User: An arginine on a helix of Hsp15, an alphaproteobacterial heat shock protein, faces two acidic side chains of this antibody Fv. How should I read mutations around this site?

The target: MSAPNPQGETIRLDKWLWFTRFFKSRSIAGQVCKAGKVRVSGTKVTKPSHALRVGDVLTFPAGNQLHVVRVLALGERRGPATEARTLFEQVEEPQRLAPPPDAKPPGARRPKGAGRPTKRERRQMDQLKDS

The starting Fv: VH: EVKLEESGGGLVQPGGSMKLSCVASGFSISFYPMNWVRQSPEKGLEWVAEIDSEIYNYGTHYAESVKGRFTISRDDSKSSVYLQMNNLRPEDTGIYYCTRPGVGGKHYWGQGTLVTVSA VL: DIVLTQSPASLAVSLGQRATISCRASESLTRNKYKLLNWFQQKPGQPPKLLIYSIFFRKSGVPARFSGSGSGTDFSLNIHPMEEDDIAMYFCQQMLRDHRTFGGGTKLEIK

The predicted pose of the binder on its target:
């Protein structure tokens, strides 16, 4: 739980999702917002420009995971991952969005614009599995 | 209940190698950064290394004192984190804790495993 | 790396009195509204336990006699009233930079 923050400061939702590195680009973050995949404090939000405040709780898909996070800081830039992680805390453990074991159709289990791992991210995961 | 259990410590000669393991239960490590922190009477608590979670591409960070000698890794399918320690020095002696750092109130530590580097 | 300097290194306090432990950072930890300073308690033979996070907030289960304060580069852990159960080592920790660092520790004893 973080200290109280003045309620006057806001940041655009798409910008914050980009600052936190949940998405590779602000454009992708905006697409996820427009697709109706983001909830802010329980309410579906479709505008990428939605005003986000410290203390808001976000629910959204990213990286084949469903995240529930609390905004701890608005941020000033898209910094390195260690800085990005300080902007939020997990309210709940994320959930995997992987399809059931018997699913076969390509992409059938996952909405368009969901943050699935890129080829680079998959290769990095494969390298770590060999360690 | 969140639990972190370290193993692999023991006595090793200077210049030797050792691999520490940490097995996590009560949560999925794939979602969280994981750390090694060591403690000695001379230096107190000293952060050693961090490996980021899947969404941050498993990035690694090391204290300057261990860079080039230690390698942190993880195997999320085995709920495990590792620390490969090479070219060990007496100054590396201490209790090594596996931790899950938290920004809020969720900051977890294992019980530690003792590493002694001595002739 | 951010250096955290704790003082005093050792402190003896009578039961029921106030213990104050200081932590000074080599750069501000509260710029841009960050509050990434924690306090840990460590009893003999045990790993450190989180007491205070984000400068001010007690972890669930931590007694109200523990409190944290500070801003900028200067932070304090306060224990009042001092109880026998509070005999331990105390560490501050910063999480603002990649290279997390800890203070050197303060040994707290009964006078």
């Amino acid at each position: 739980m973080s200290a109280p923050n003045p309620q006057g400061e806001t940041i655009r939702l798409d910008k914050w999702l980009w600052f936190t590195r949940f998405f590779k680009s602000r454009s992708i973050a905006g697409q996820v917002c427009k697709a109706g995949k983001v909830r802010v404090s329980g309410t579906k939000v479709t505008k990428p420009s939605h005003a986000l405040r410290v203390g808001d709780v976000l629910t959204f898909p990213a990286g084949n995971q469903l995240h529930v996070v609390r905004v701890l800081a608005l941020g000033e830039r898209r910094g390195p991952a260690t800085e990005a992680r300080t902007l939020f805390e997990q309210v709940e453990e994320p959930q995997r969005l992987a399809p059931p074991p018997d699913a076969k159709p390509p992409g059938a289990r996952r909405p368009k614009g969901a943050g699935r791992p890129t080829k680079r991210e998959r290769r990095q995961m494969d390298q770590l599995k060999d360690s | 209940e969140v639990k972190l259990e370290e193993s692999g410590g023991g006595l090793v000669q200077p210049g030797g190698s050792m691999k520490l393991s940490c097995v996590a239960s009560g949560f999925s490590i794939s979602f969280y950064p994981m750390n090694w922190v060591r403690q000695s009477p001379e230096k107190g608590l000293e952060w050693v290394a961090e490996i980021d979670s899947e969404i941050y591409n498993y990035g690694t960070h090391y204290a300057e004192s261990v860079k080039g000698r230690f390698t942190i890794s993880r195997d999320d399918s085995k709920s495990s984190v590792y620390l490969q320690m090479n070219n060990l020095r007496p100054e590396d002696t201490g209790i090594y804790y596996c931790t899950r750092p938290g920004v809020g109130g969720k900051h977890y530590w294992g019980q530690g495993t003792l590493v002694t580097v001595s002739a | 790396d951010i250096v955290l300097t704790q003082s005093p290194a050792s402190l003896a306090v009578s039961l029921g009195q106030r213990a104050t432990i200081s932590c000074r950072a080599s750069e501000s930890l509260t710029r841009n509204k960050y509050k990434l300073l924690n306090w840990f308690q460590q009893k003999p033979g045990q790993p450190p336990k989180l007491l205070i996070y984000s400068i001010f907030f007690r972890k669930s289960g931590v007694p109200a006699r523990f409190s944290g304060s500070g801003s900028g580069t200067d932070f304090s852990l306060n224990i009042h009233p001092m109880e026998e159960d509070d005999i331990a080592m105390y560490f501050c920790q910063q999480m603002l930079r990649d290279h997390r660092t800890f203070g050197g520790g303060t040994k707290l004893e009964i006078k």

Expert: As predictions: the structures and outcomes are all computed, never measured. That arginine is the target's R85. Antibody positions are marked heavy or light and numbered sequentially along each chain. Each trial is compared with the baseline, the best design so far.

User: What does F to N at heavy position 31 do?

Expert: It ranks far lower, with no reliable pose. Heavy F31 lies against the target's Q65, E93, P94 and R96, a surface that a small polar amide probably cannot cover.

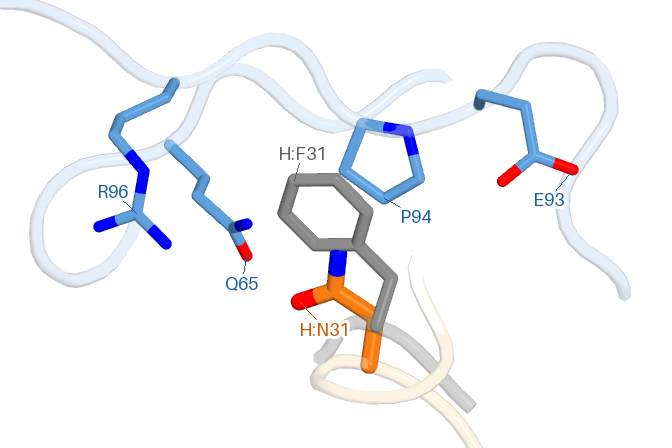
Heavy F to N at position 31, old side chain gray and new orange, with target Q65, E93, P94 and R96 in blue. The close-ups each come from a single predicted structure, whose polar contacts are dashed; the discussion ignores those that don't recur across predictions.

User: And Y to L at light position 34?

Expert: It is predicted to be tolerated, ranking about level, so the baseline stays. The tyrosine rests on target L87, whereas leucine only grazes A73, T86 and L87. The pose shifts, and heavy H61 leaves target T82.

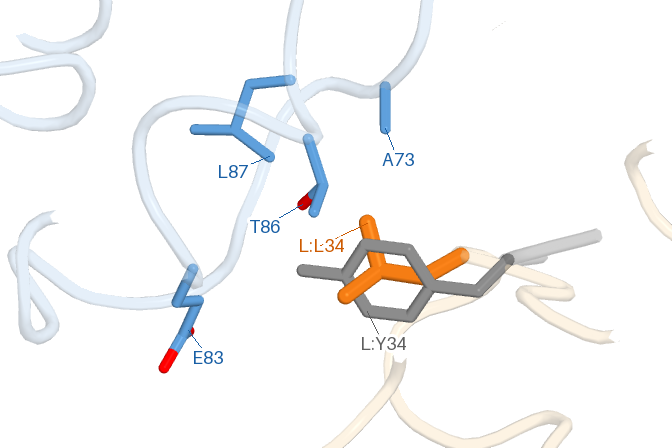
Light Y to L at position 34, with target A73, E83, T86 and L87.

User: Suppose that mutation comes with P to L at heavy 33 and F to Y at light 57?

Expert: The trio ranks higher and becomes the baseline. Heavy L33 meets target R85 as the proline does, light L34 trades target L87 for A73, and neither ring at light 57 makes steady contact. Heavy F31 gains a backbone hydrogen bond to target Q90, and heavy Y56 and V103 reach target A84 and E89, though light D98 loses its hydrogen bond to target T82. No single mutation can take the credit.

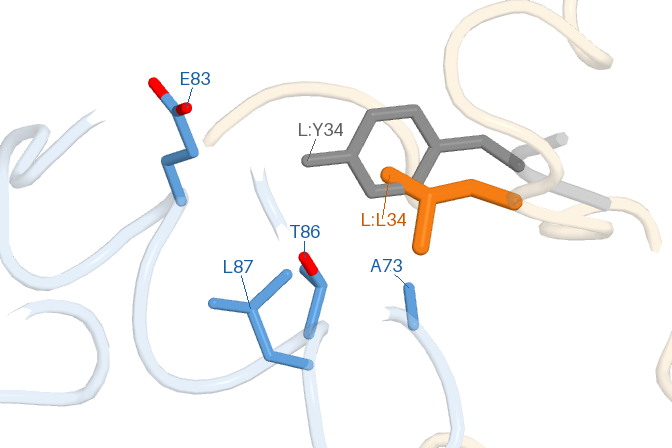
Light Y to L at position 34, with target A73, E83, T86 and L87.

User: What about Y to K at heavy 32 with L to V at light 36?

Expert: Predicted affinity is far lower, and no dependable pose emerges. In the baseline, heavy Y32 lies along target Q90 and E93 and hydrogen-bonds to E93, while light L36 touches target T86. Lysine might seem suited to a glutamate, but it lacks the flat ring, and valine shortens the other contact. Either could be responsible.

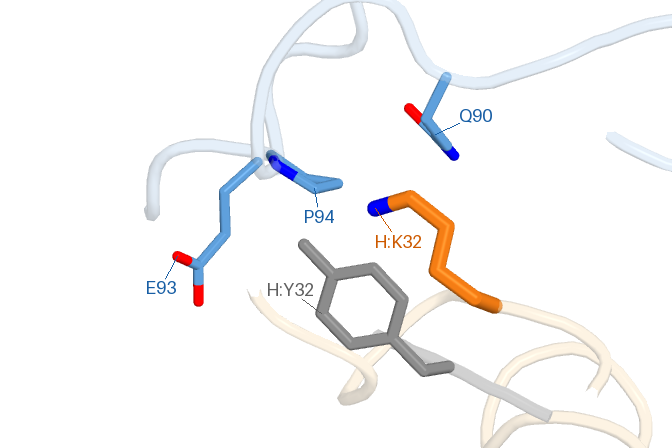
Heavy Y to K at position 32, with target Q90, E93 and P94.

User: How does G to D at heavy 105 fare?

Expert: It is superior by the score and is carried forward. The glycine has no steady contact, the aspartate sits near the like charge of target E89, and heavy Y56 loses touch with target F88. These contacts do not explain the gain.

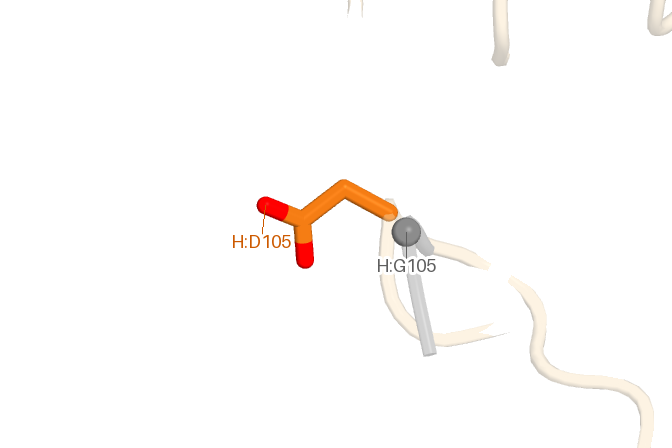
Heavy G to D at position 105, with no target residue close enough to draw.

User: Next, Y to W at heavy 56 and Y to I at light 57?

Expert: Together they are expected to hurt badly. Heavy Y56 hydrogen-bonds to the target's T20 backbone and nestles among R21, A81, A84 and R85. Tryptophan lacks that bond and lies against T20, R21, F22 and F88. Light 57 goes from brushing the target's N-terminus to no steady contact. The pose shifts, costing heavy E50 its salt bridge to target R85 and heavy F31 and Y32 their hold on target Q90. The bulkier ring is the likelier cause, though it is not isolated.

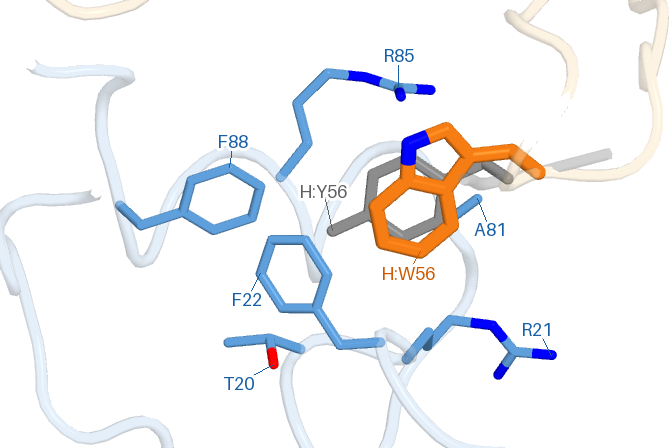
Heavy Y to W at position 56, the old binder laid onto the new pose, with target T20, R21, F22, A81, R85 and F88.

User: And T to D at light 30 with D to Y at light 98?

Expert: This pair is predicted to be advantageous and joins the baseline. Neither residue at light 30 has a steady contact. Light Y98 leans on target T82, without the hydrogen bond that aspartate makes there in the previous baseline. Heavy V103 and light L34 gain contact with target T86, and heavy K106 hydrogen-bonds to the target's V91 backbone. The fit may be snugger, but the two mutations cannot be separated.

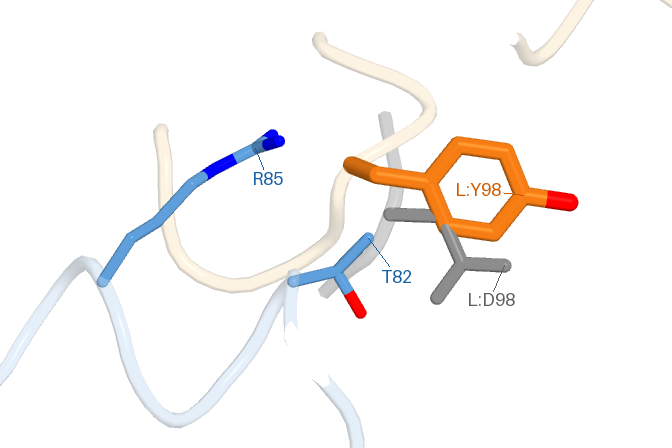
Light D to Y at position 98, with target T82 and R85.

User: What does F to N at heavy 31 do on this baseline?

Expert: It again ranks far lower and yields no trustworthy pose. The phenylalanine still covers target Q65, E93, P94 and R96, with its backbone bonded to Q90. The mutations gathered elsewhere apparently cannot make up for losing the ring.

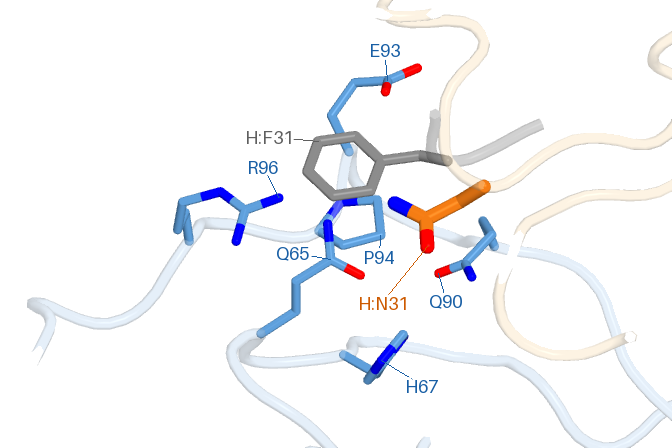
Heavy F to N at position 31, with target Q65, H67, Q90, E93, P94 and R96.

User: How about S to Y at heavy 28, E to D at heavy 50 and R to W at light 100?

Expert: The set is far inferior by the score. Locally it looks reasonable: heavy Y28 keeps the backbone bond to target E93 and adds contact, heavy D50 keeps the salt bridge to target R85, and light W100 lies against R85 in place of a like charge. But the pose shifts, and heavy F31, Y32 and K106 lose their hydrogen bonds to target Q90, E93 and V91. Those losses may outweigh the local gains.

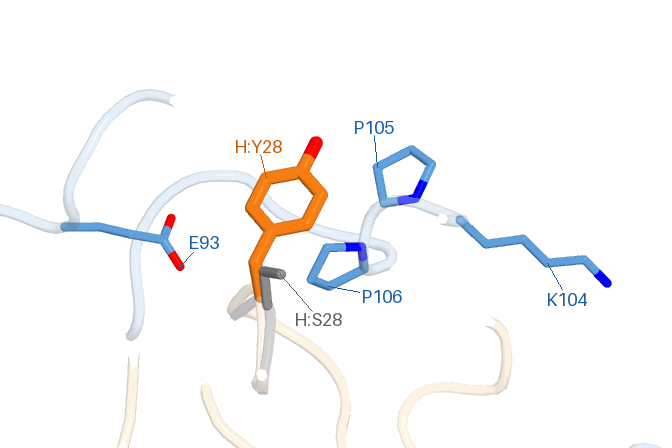
Heavy S to Y at position 28, the old binder laid onto the new pose, with target E93, K104, P105 and P106.

User: What happens with D to Y at heavy 52?

Expert: It is predicted to be severely damaging, leaving the pose uncertain. Heavy D52 forms a salt bridge with target R85. Tyrosine removes the charge and adds bulk, and either could spoil the fit.

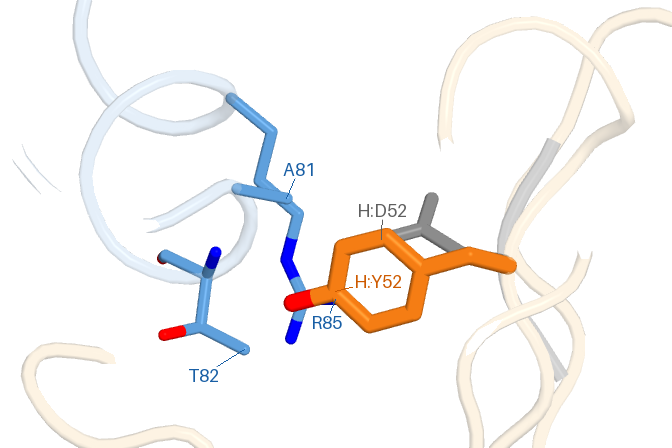
Heavy D to Y at position 52, laid onto the baseline pose, with target A81, T82 and R85.

User: And Y to L at heavy 32?

Expert: Predicted affinity is much lower, with no credible pose. Leucine offers neither the ring that lies along target Q90 and E93 nor the hydroxyl to bond with E93. Hydrophobicity alone seems insufficient here.

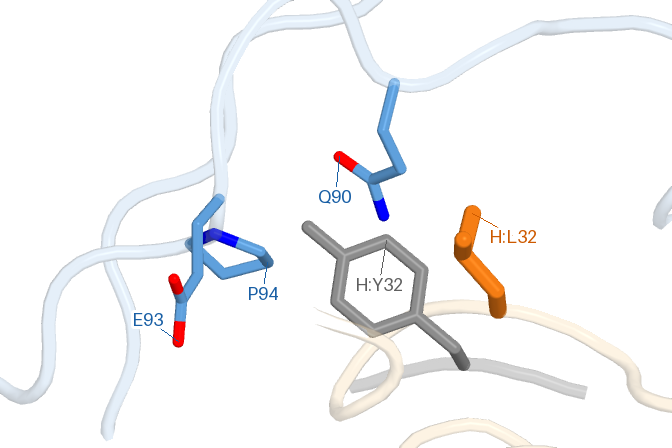
Heavy Y to L at position 32, with target Q90, E93 and P94.

User: What of F to S at heavy 31 with L to R at light 34?

Expert: They rank far lower. Of the phenylalanine's target partners, serine keeps only P94. Light R34 hydrogen-bonds to target T86 but gives up the leucine's contacts with L72 and A73. Heavy S30, Y32 and E54 lose hydrogen bonds to target R96, E93 and Q65. Heavy F31 may brace its neighbors, though the arginine could share the blame.

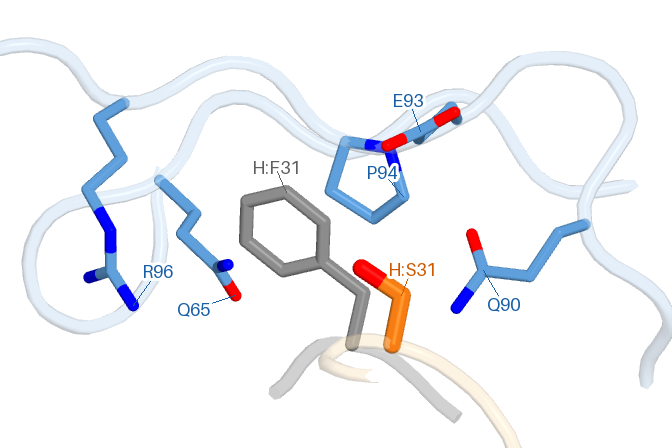
Heavy F to S at position 31, with target Q65, Q90, E93, P94 and R96.

User: Suppose F to N at heavy 31 accompanies K to G at light 33 and Y to D at light 98?

Expert: Expect this to hurt greatly. In a shifted pose, heavy N31 hydrogen-bonds to target Q65 and touches P94, covering less than the ring. Light 33 loses its salt bridge to target E9, and light 98 leaves target T82. Heavy S30 and E54 release target R96, and heavy E54 also releases Q65. The asparagine alone ranks far lower, so the cost of the other two is unclear.

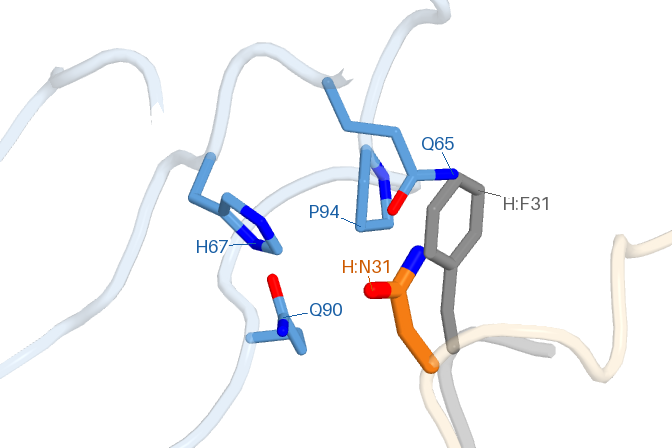
Heavy F to N at position 31, the old binder laid onto the new pose, with target Q65, H67, Q90 and P94.

User: How does Y to L at heavy 56 fare?

Expert: It is far inferior by the score, and no convincing pose appears. In this baseline, the tyrosine touches target R21, A81, A84, R85 and F88 and bonds to the T20 backbone. Leucine is shorter and, like tryptophan, has no hydroxyl, suggesting that this pocket selects for both shape and hydrogen bonding.

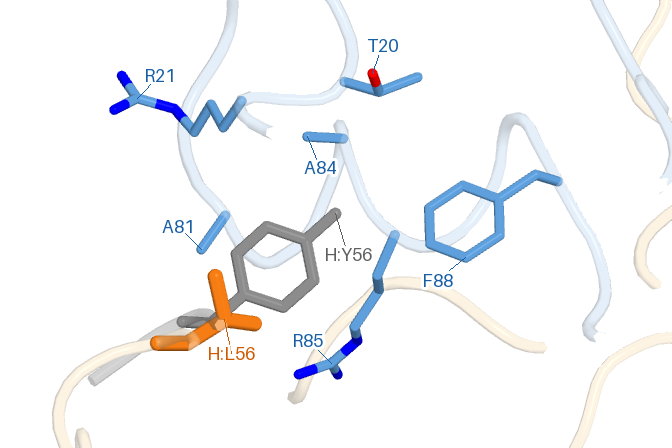
Heavy Y to L at position 56, laid onto the baseline pose, with target T20, R21, A81, A84, R85 and F88.

User: And that mutation together with S to G at heavy 28?

Expert: The pair ranks far lower, also without a reliable pose. Heavy S28 bonds to target E93 through its backbone, which glycine could in principle do too. Losing heavy Y56 from its pocket is enough to account for the result, so little is learned about the glycine.

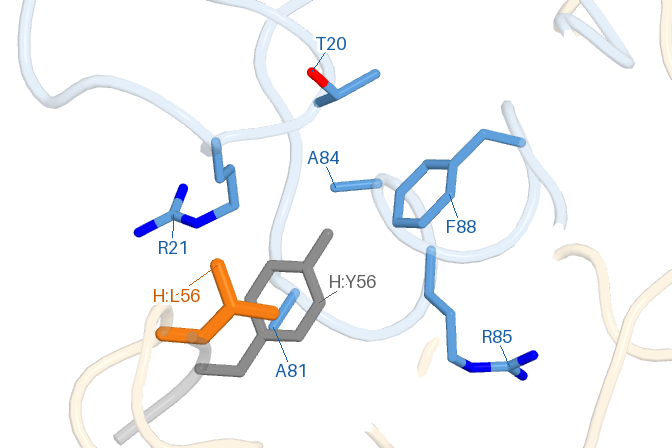
Heavy Y to L at position 56, with target T20, R21, A81, A84, R85 and F88.

User: Which design is best overall?

Expert: The baseline carrying heavy L33 and D105 with light D30, L34, Y57 and Y98. It ranks far higher than the start, and its interface is confidently predicted.

Its sequence: VH: EVKLEESGGGLVQPGGSMKLSCVASGFSISFYLMNWVRQSPEKGLEWVAEIDSEIYNYGTHYAESVKGRFTISRDDSKSSVYLQMNNLRPEDTGIYYCTRPGVGDKHYWGQGTLVTVSA VL: DIVLTQSPASLAVSLGQRATISCRASESLDRNKLKLLNWFQQKPGQPPKLLIYSIFYRKSGVPARFSGSGSGTDFSLNIHPMEEDDIAMYFCQQMLRYHRTFGGGTKLEIK

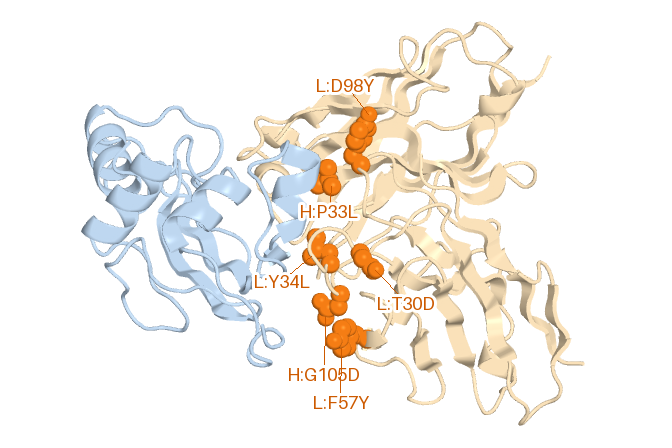
The whole final complex, target pale blue and binder pale orange, with side chains that differ from the start as orange spheres.

User: What does this target want from a binder?

Expert: The predictions favor three aromatics: heavy F31 across target Q65, E93, P94 and R96, heavy Y32 bonded to target E93, and heavy Y56 between target T20 and the R85 helix. They also favor a small acid at heavy 52 facing R85. Heavy E50 and E54 add salt bridges to target R85 and R96, though neither is tested alone.

The light chain appears more adaptable, accepting leucine at 34 and, alongside another mutation, tyrosine at 98. The predictions argue against small polar residues at heavy 31, replacing either heavy tyrosine, and a bulky neutral residue at heavy 52. They also caution against combinations that improve local contacts while pulling the heavy chain's hydrogen bonds away from target Q90, V91 and E93.